Client: My target is a DM13 domain-containing protein from Tylenchomorpha. What chemical problem does the site pose?

Consultant: It mixes oily and aromatic side chains with polar groups on strands and loops. A helical minibinder has to cover the greasy parts without stranding polar groups that lose their water. Nothing here comes from an assay: structures and binding outcomes alike are model predictions.

Client: The target sequence is: MLQSGPIKVLDTKTIEVTEFTFLSDNLPAWFMVGKEIMPNAKGHIVPIFDKINKSFNCDSLREYHNETVTLRLPDPFDIKDVFWFAIFSIPRNIPLSHIYLPYNDMQLPPDLVNLQTPQCIWRRNIA

The 92-residue starting binder is: SEEVVERKAESLIEREGLSPGVSREFRRLVEEAVRELREAPESEEKMKKPFRRVLNKIVRLFESAGKLTANVLIQIGDIMLAVYPLVKAEAN

Here is the predicted structure of the unmutated complex.
Amino acid sequence: MLQSGPIKVLDTKTIEVTEFTFLSDNLPAWFMVGKEIMPNAKGHIVPIFDKINKSFNCDSLREYHNETVTLRLPDPFDIKDVFWFAIFSIPRNIPLSHIYLPYNDMQLPPDLVNLQTPQCIWRRNIA
Amino acid sequence: SEEVVERKAESLIEREGLSPGVSREFRRLVEEAVRELREAPESEEKMKKPFRRVLNKIVRLFESAGKLTANVLIQIGDIMLAVYPLVKAEAN
């Protein structure tokens, strides 16, 4: 099960996925963005931002039940730098869903959070 | 294939119950996408501008019709991906 309400771009660094429902079938997945036209595993994991603790989560998605999720693009990227936004399973090399971001020519509010956002790295059983 | 693109577009028209006028414009934009991406330069970097131009027209059409939901955005993306492989396959 993979559903959401409106996907909101709040500023140059922040995406809000409203009413997000994700029921895993033991398939690890991440929010990802990329600069290529085709969604692919060379994209960049988008960490989930915890506004209360001001912390970032790079782990694969847990189950979500109608929850709003705040995302921040990893440094140094902003919304105008990326082409696609997806839920992607890196081990299976498939997008579960994707959209294209039509914001390259739009003015967006500046990022007021001003926190370093980590670059998430996924590695399969590599020491 | 062009048939796959057309099938996806018609499915979206039916699912969303688009009016005849909106449906006609959507079909026109999908045809424009096929033409624009077929004629674009072979470089992926140079393909991005026409890809986004057509994408934005389609998105704005659904927005003006009050139909722009997350599911519609996903299906528009599927259509654009279907158009893109068609152009790349012809470059062989």

How do they meet?

Consultant: The binder's third helix lies against target I37, F83 and Y100, and its fourth against target I7, I37, M38 and H98 to Y100. This design is our first template, meaning the best so far, on which each variant is built.

Client: What would you expect E44→R to do to binding, if anything?

Consultant: Probably weaken it. Binder E44, in the third helix, rests against target E36 and I37 and hydrogen-bonds to the I37 backbone. Arginine only grazes them, and losing that bond may be the cost.

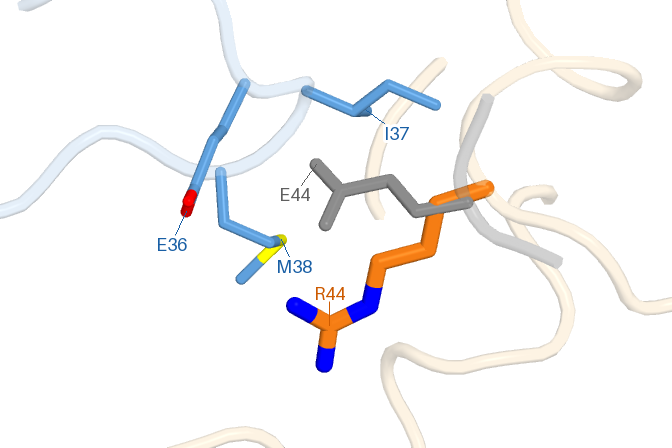
E44→R beside target E36, I37 and M38, with the old side chain gray, the new one orange and target residues blue. Each close-up shows one of several predicted models, with close polar atoms joined by dashes; only those that persist from model to model count as bonds in the text.

Client: How does the I74→L variant stack up against the template?

Consultant: Behind it, by prediction. Either side chain at this fourth-helix position only brushes target S97, H98 and I99, and binder R60 even gains a salt bridge to target D105. The contacts don't explain the decline.

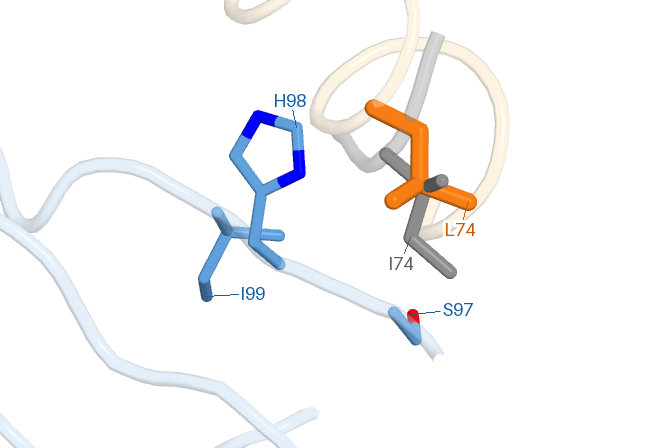
I74→L near target S97, H98 and I99.

Client: How would you describe the impact of F51→L?

Consultant: Strongly negative, most likely. Binder F51, in the third helix, nestles against target I37, F83 and Y100. With leucine, the model cannot place the binder reliably, which suggests this patch needs the broad aromatic ring.

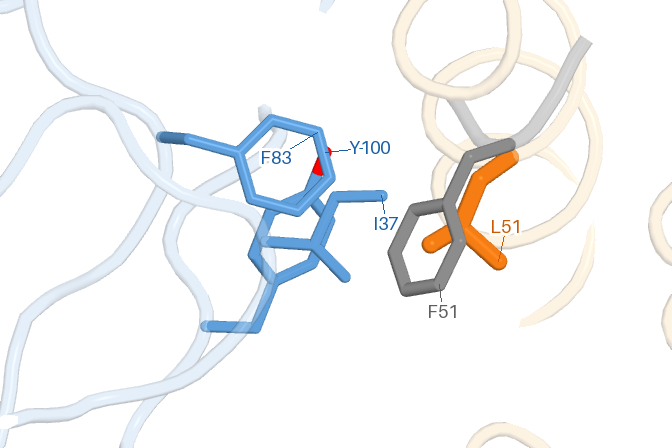
F51→L with target I37, F83 and Y100.

Client: Does K88→E make this a weaker binder?

Consultant: No, a stronger one is predicted, and it becomes the template. Binder K88, in the fourth helix, has no lasting target contact, and glutamate merely skims target M38. The charge reversal may help, but no specific contact shows why.

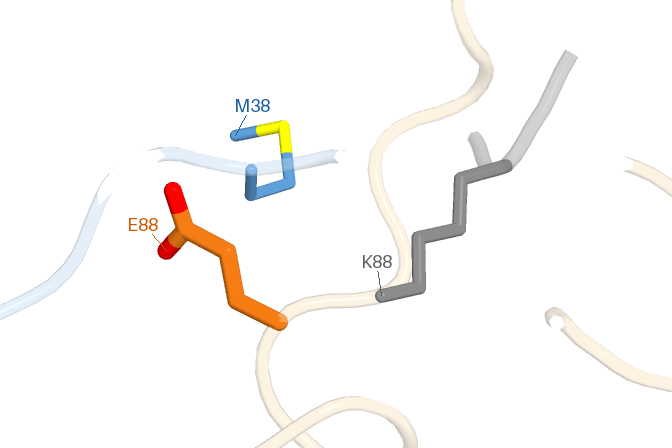
K88→E near target M38, with the old binder laid onto the new pose.

Client: Does F51→Y with Y84→E weaken or strengthen the association?

Consultant: It is predicted to weaken it greatly, leaving no trustworthy pose. Tyrosine adds a hydroxyl where binder F51 meets the greasy patch, while glutamate replaces a fourth-helix ring that covers target I37 and M38. Either could be responsible.

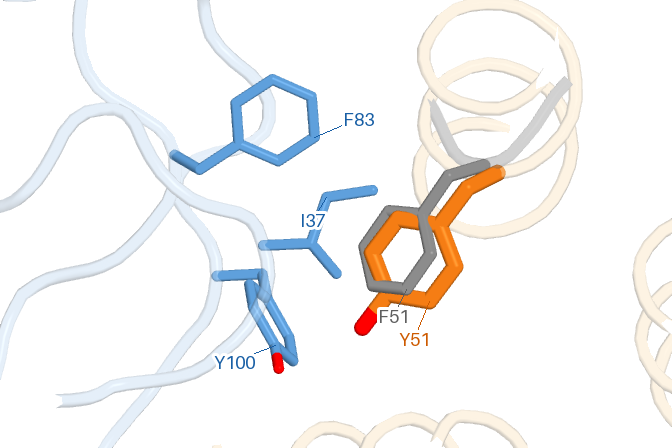
F51→Y with target I37, F83 and Y100, the variant laid onto the earlier design's pose.

Client: What would you expect from I74→Y?

Consultant: Probably weaker binding. Tyrosine leans on target H98, which isoleucine scarcely reaches, so added contact is not enough. Since leucine also falls short, isoleucine's branched shape may suit this position.

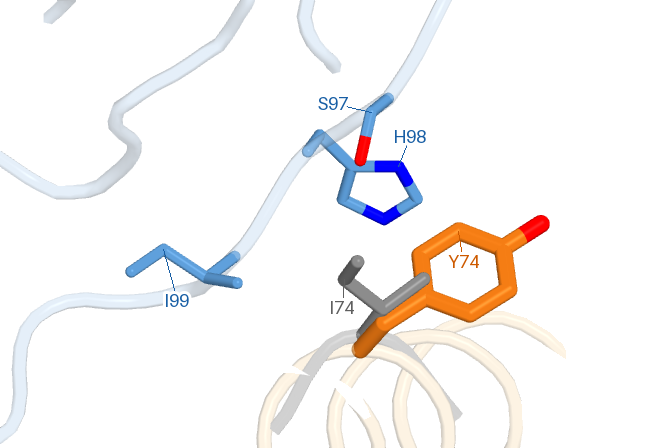
I74→Y near target S97, H98 and I99.

Client: How does the L73→M variant compare with the template?

Consultant: It comes out ahead in the predictions and is carried forward. Both side chains reach from the fourth helix to target I99. Flexible, unbranched methionine may settle against it more comfortably, though the contact is essentially unchanged.

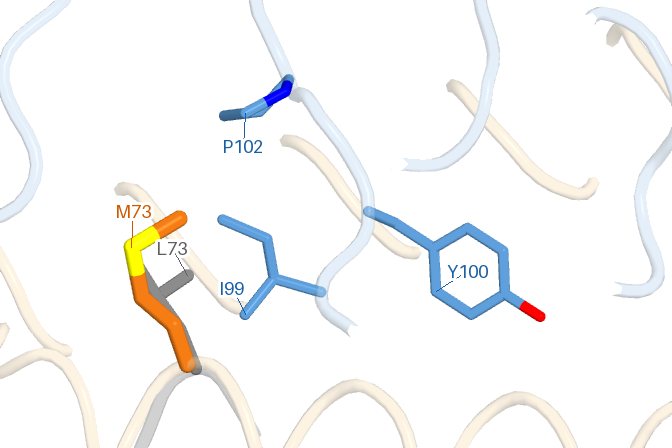
L73→M with target I99, Y100 and P102.

Client: What is the impact of E31→A, L55→N and A70→G together?

Consultant: Positive, most likely, so all three enter the template. Binder position 31, in the second helix, stays clear of the target. In the third helix, N55 trades leucine's nonpolar contact with target Y100 for a hydrogen bond to its backbone. In the fourth, G70 gives up alanine's contact with target I7 and bonds backbone to backbone with target S4 and G5.

Binder T69 and N71 also engage that strand, although binder N56 loses a bond to target D105. Removing the methyl group plausibly lets the chains approach, but this variant cannot apportion the credit.

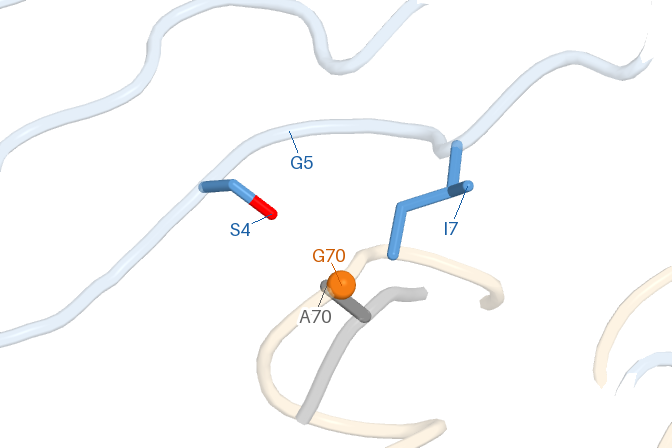
A70→G with target S4, G5 and I7.

Client: Do L81→K and P85→L make it a weaker binder?

Consultant: No, the model favors them, and both are kept. In the fourth helix, K81 lies against target M38 and H98 as leucine does, presumably using its hydrocarbon stem. L85 reaches target M38, which proline does not, and may also regularize the helix. Binder M73 shifts from target L101 to P102.

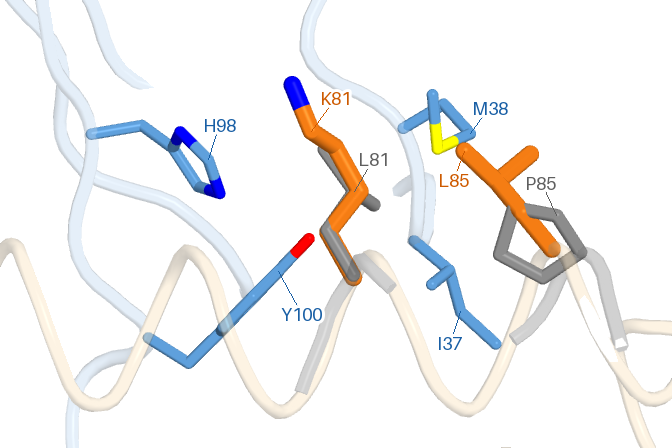
L81→K and P85→L with target I37, M38, H98 and Y100.

Client: Does the reversal K81→L weaken or strengthen the association?

Consultant: Neither, as predicted, so the template keeps lysine. Both residues meet target M38 and H98, with some contacts reshuffled elsewhere. This points to P85→L as the likelier source of the preceding gain.

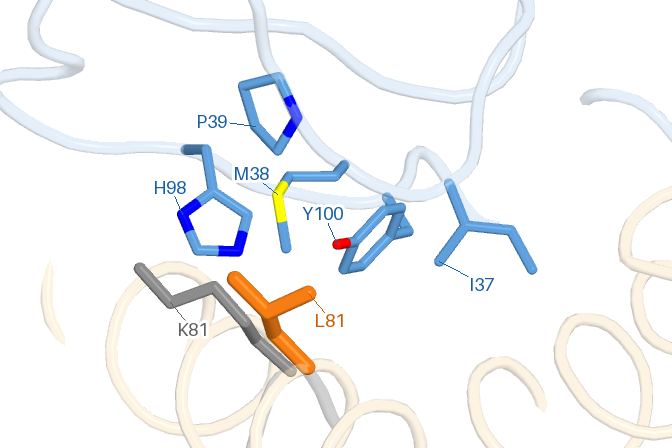
K81→L with target I37, M38, P39, H98 and Y100.

Client: What would you expect N55→K to do?

Consultant: Probably weaken binding severely. Lysine still bonds to the target Y100 backbone and adds L101. However, binder N56 loses its bond to target N104, V59 leaves target P102, and R60 loses its salt bridge to target D105. The longer, charged chain may displace this stretch of the third helix.

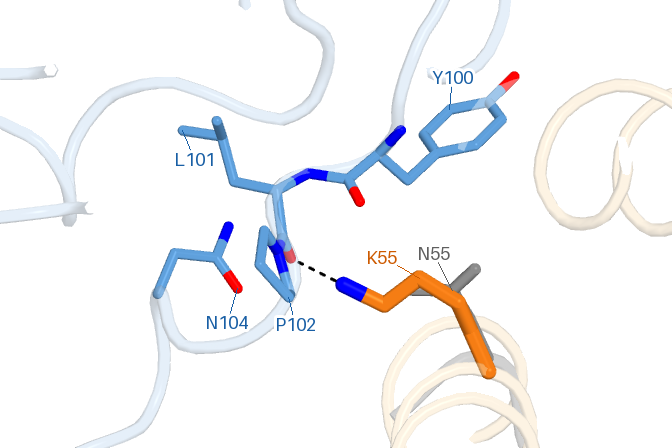
N55→K with target Y100, L101, P102 and N104.

Client: Where does G70→A with K81→I stand against the template?

Consultant: Behind it, the model says. Binder I81 retains target M38 and H98 and adds Y100. But A70 loses the backbone bonds to target S4 and G5, and binder T69 and N71 let go of that strand. I suspect the methyl group, though it is not isolated here.

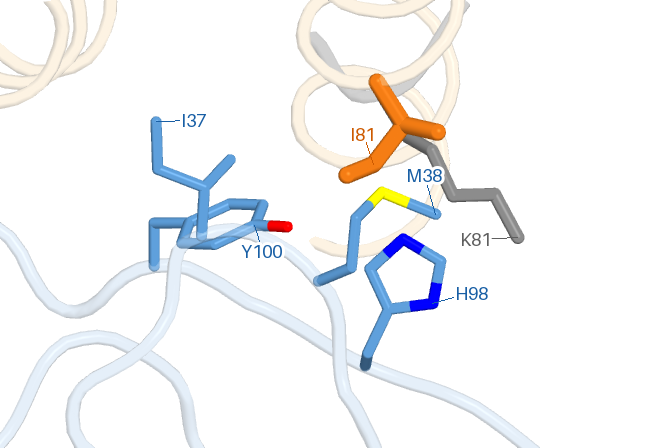
K81→I with target I37, M38, H98 and Y100.

Client: How would you describe the impact of M47→I, R52→D and G70→Y?

Consultant: Very negative, most likely. In the third helix, I47 sits closer against target I37, while D52 bonds to target N104 but loses arginine's bond to the target V82 backbone. Binder Y70 touches target S4, I7 and I99 and bonds to S97, yet the backbone pairing disappears, along with the grip of binder T69 and N71. The new contacts apparently cannot replace the lost ones.

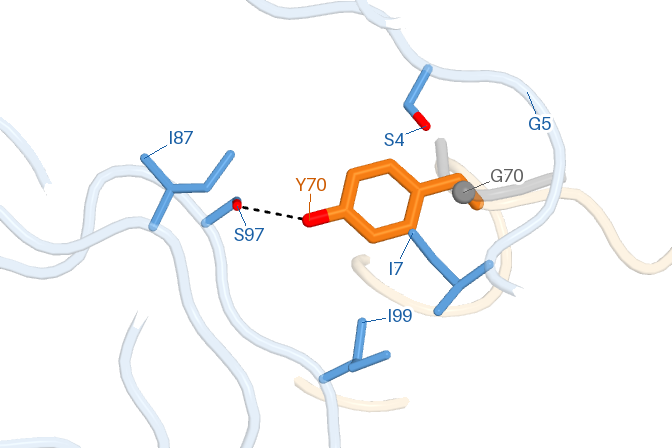
G70→Y with target S4, G5, I7, I87, S97 and I99.

Client: Do F51→W and M73→W make it a weaker binder?

Consultant: Yes, much weaker by prediction. Binder W51 keeps phenylalanine's partners. W73 adds target L101, Y103 and a bond to the Y100 backbone, while binder L85 loses target M38. The bulky rings may strain the fit, but I cannot say which matters more.

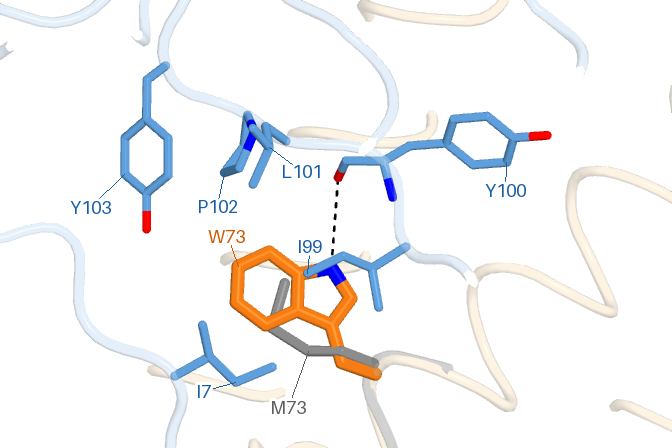
M73→W with target I7, I99, Y100, L101, P102 and Y103.

Client: Do N55→L, N71→S and M73→F weaken or strengthen the association?

Consultant: They are expected to weaken it. Binder L55 touches target Y100 and P102 without the backbone bond. Shorter S71 loses target Q3 and the bond to S4, and F73 keeps target I99 and P102 but misses I7. Binder R52 and N56 find new backbone bonds, while the links to target N104 from N56 and to D105 from R60 break. The blame may be shared.

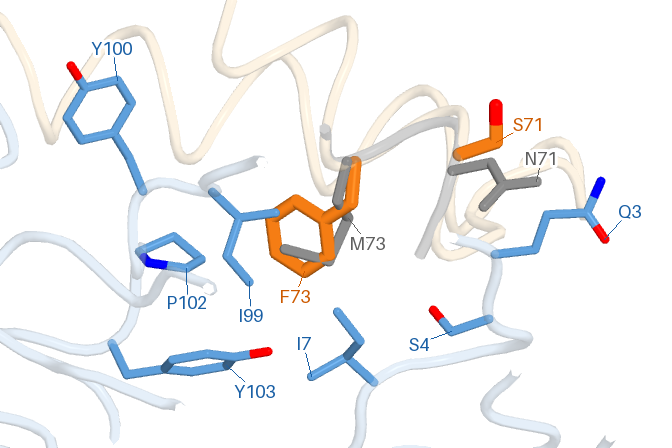
M73→F and N71→S with target Q3, S4, I7, I99, Y100, P102 and Y103.

Client: What would you expect from N56→D, G77→W and K81→L?

Consultant: Probably far weaker binding. Binder D56 bonds to target Y100 instead of N104. In the fourth helix, W77 presses on target F83 and H98, forfeiting glycine's backbone bond to H98. Binder F51 and N55 both lose target Y100. K81→L alone looks neutral, so suspicion falls on the other substitutions, perhaps with tryptophan acting as a wedge.

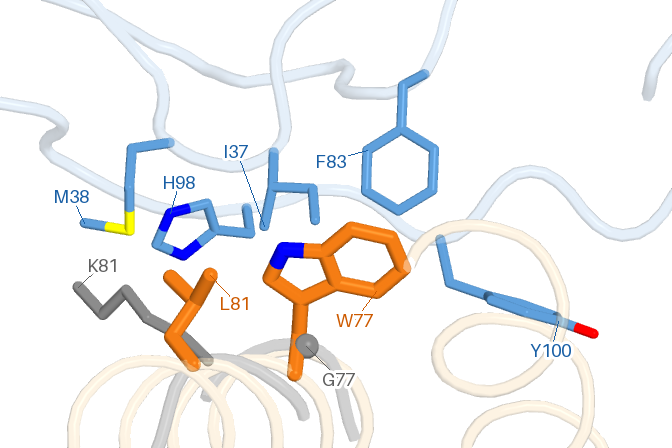
K81→L and G77→W with target I37, M38, F83, H98 and Y100.

Client: How does the variant with K48→D and V59→A stack up?

Consultant: It trails the template in the predictions. In the third helix, K48 bonds to the target K35 backbone and lies along I37 and F83, which short aspartate apparently cannot manage. A59 still touches target P102. Despite new bonds elsewhere, binder R52 and N55 lose theirs to target V82 and Y100. Neither substitution is isolated.

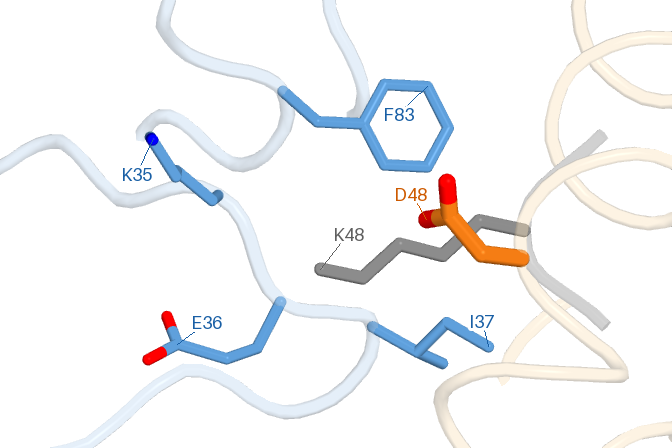
K48→D with target K35, E36, I37 and F83.

Client: And the impact of N55→L by itself?

Consultant: Negative, most likely. Leucine contacts target Y100 and P102 but cannot hydrogen-bond through its side chain, and binder N56, N71 and M73 lose contacts too. With lysine also faring poorly, this position seems to want a compact polar group.

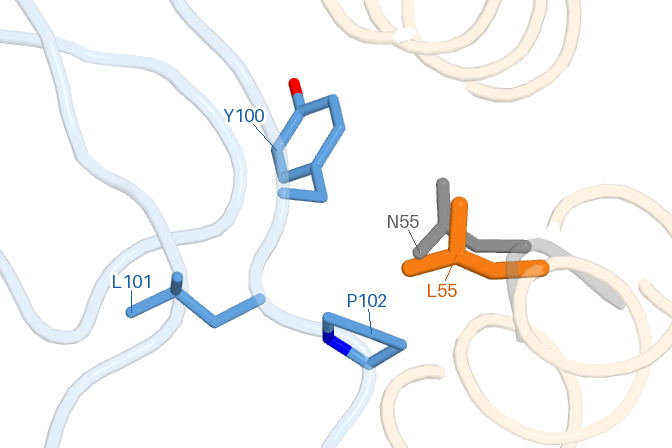
N55→L with target Y100, L101 and P102.

Client: Which design is best overall?

Consultant: The template combining E31→A, L55→N, A70→G, L73→M, L81→K, P85→L and K88→E. It is predicted to bind far better than the start, with a confidently modelled interface.

Its sequence is: SEEVVERKAESLIEREGLSPGVSREFRRLVAEAVRELREAPESEEKMKKPFRRVNNKIVRLFESAGKLTGNVMIQIGDIMKAVYLLVEAEAN

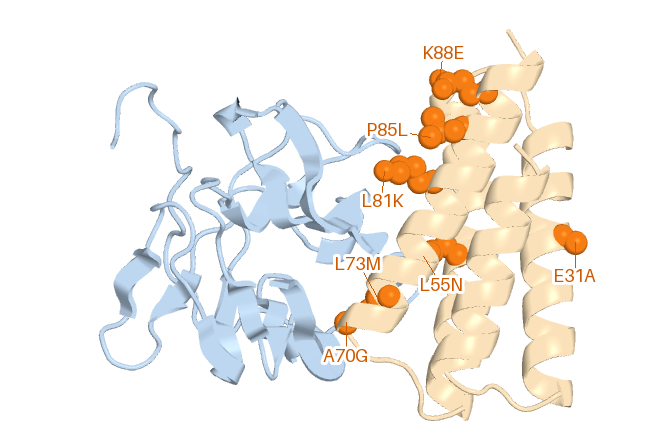
The final complex, with the target pale blue, the binder pale orange and side chains that differ from the start as orange spheres.

Client: So what does this target want from a binder?

Consultant: The predictions favor phenylalanine at binder position 51 against target I37, F83 and Y100, flexible methionine at 73 against target I99, and isoleucine at 74. Binder Y84 and L85 cover target M38, while position 81 accepts lysine or leucine. Glutamate is preferred to lysine at 88.

Around these, they favor hydrogen bonds to the target's backbone, from binder E44, K48, R52, compact N55 and N71, with glycines at 70 and 77 apparently allowing close approach. Binder N56 and R60 hold target N104 and D105.

They argue against leucine at 51, arginine at 44, and lysine or leucine at 55. Less certainly, since those substitutions come in groups, they discourage side chains at 70 or 77 and bulky rings at 73.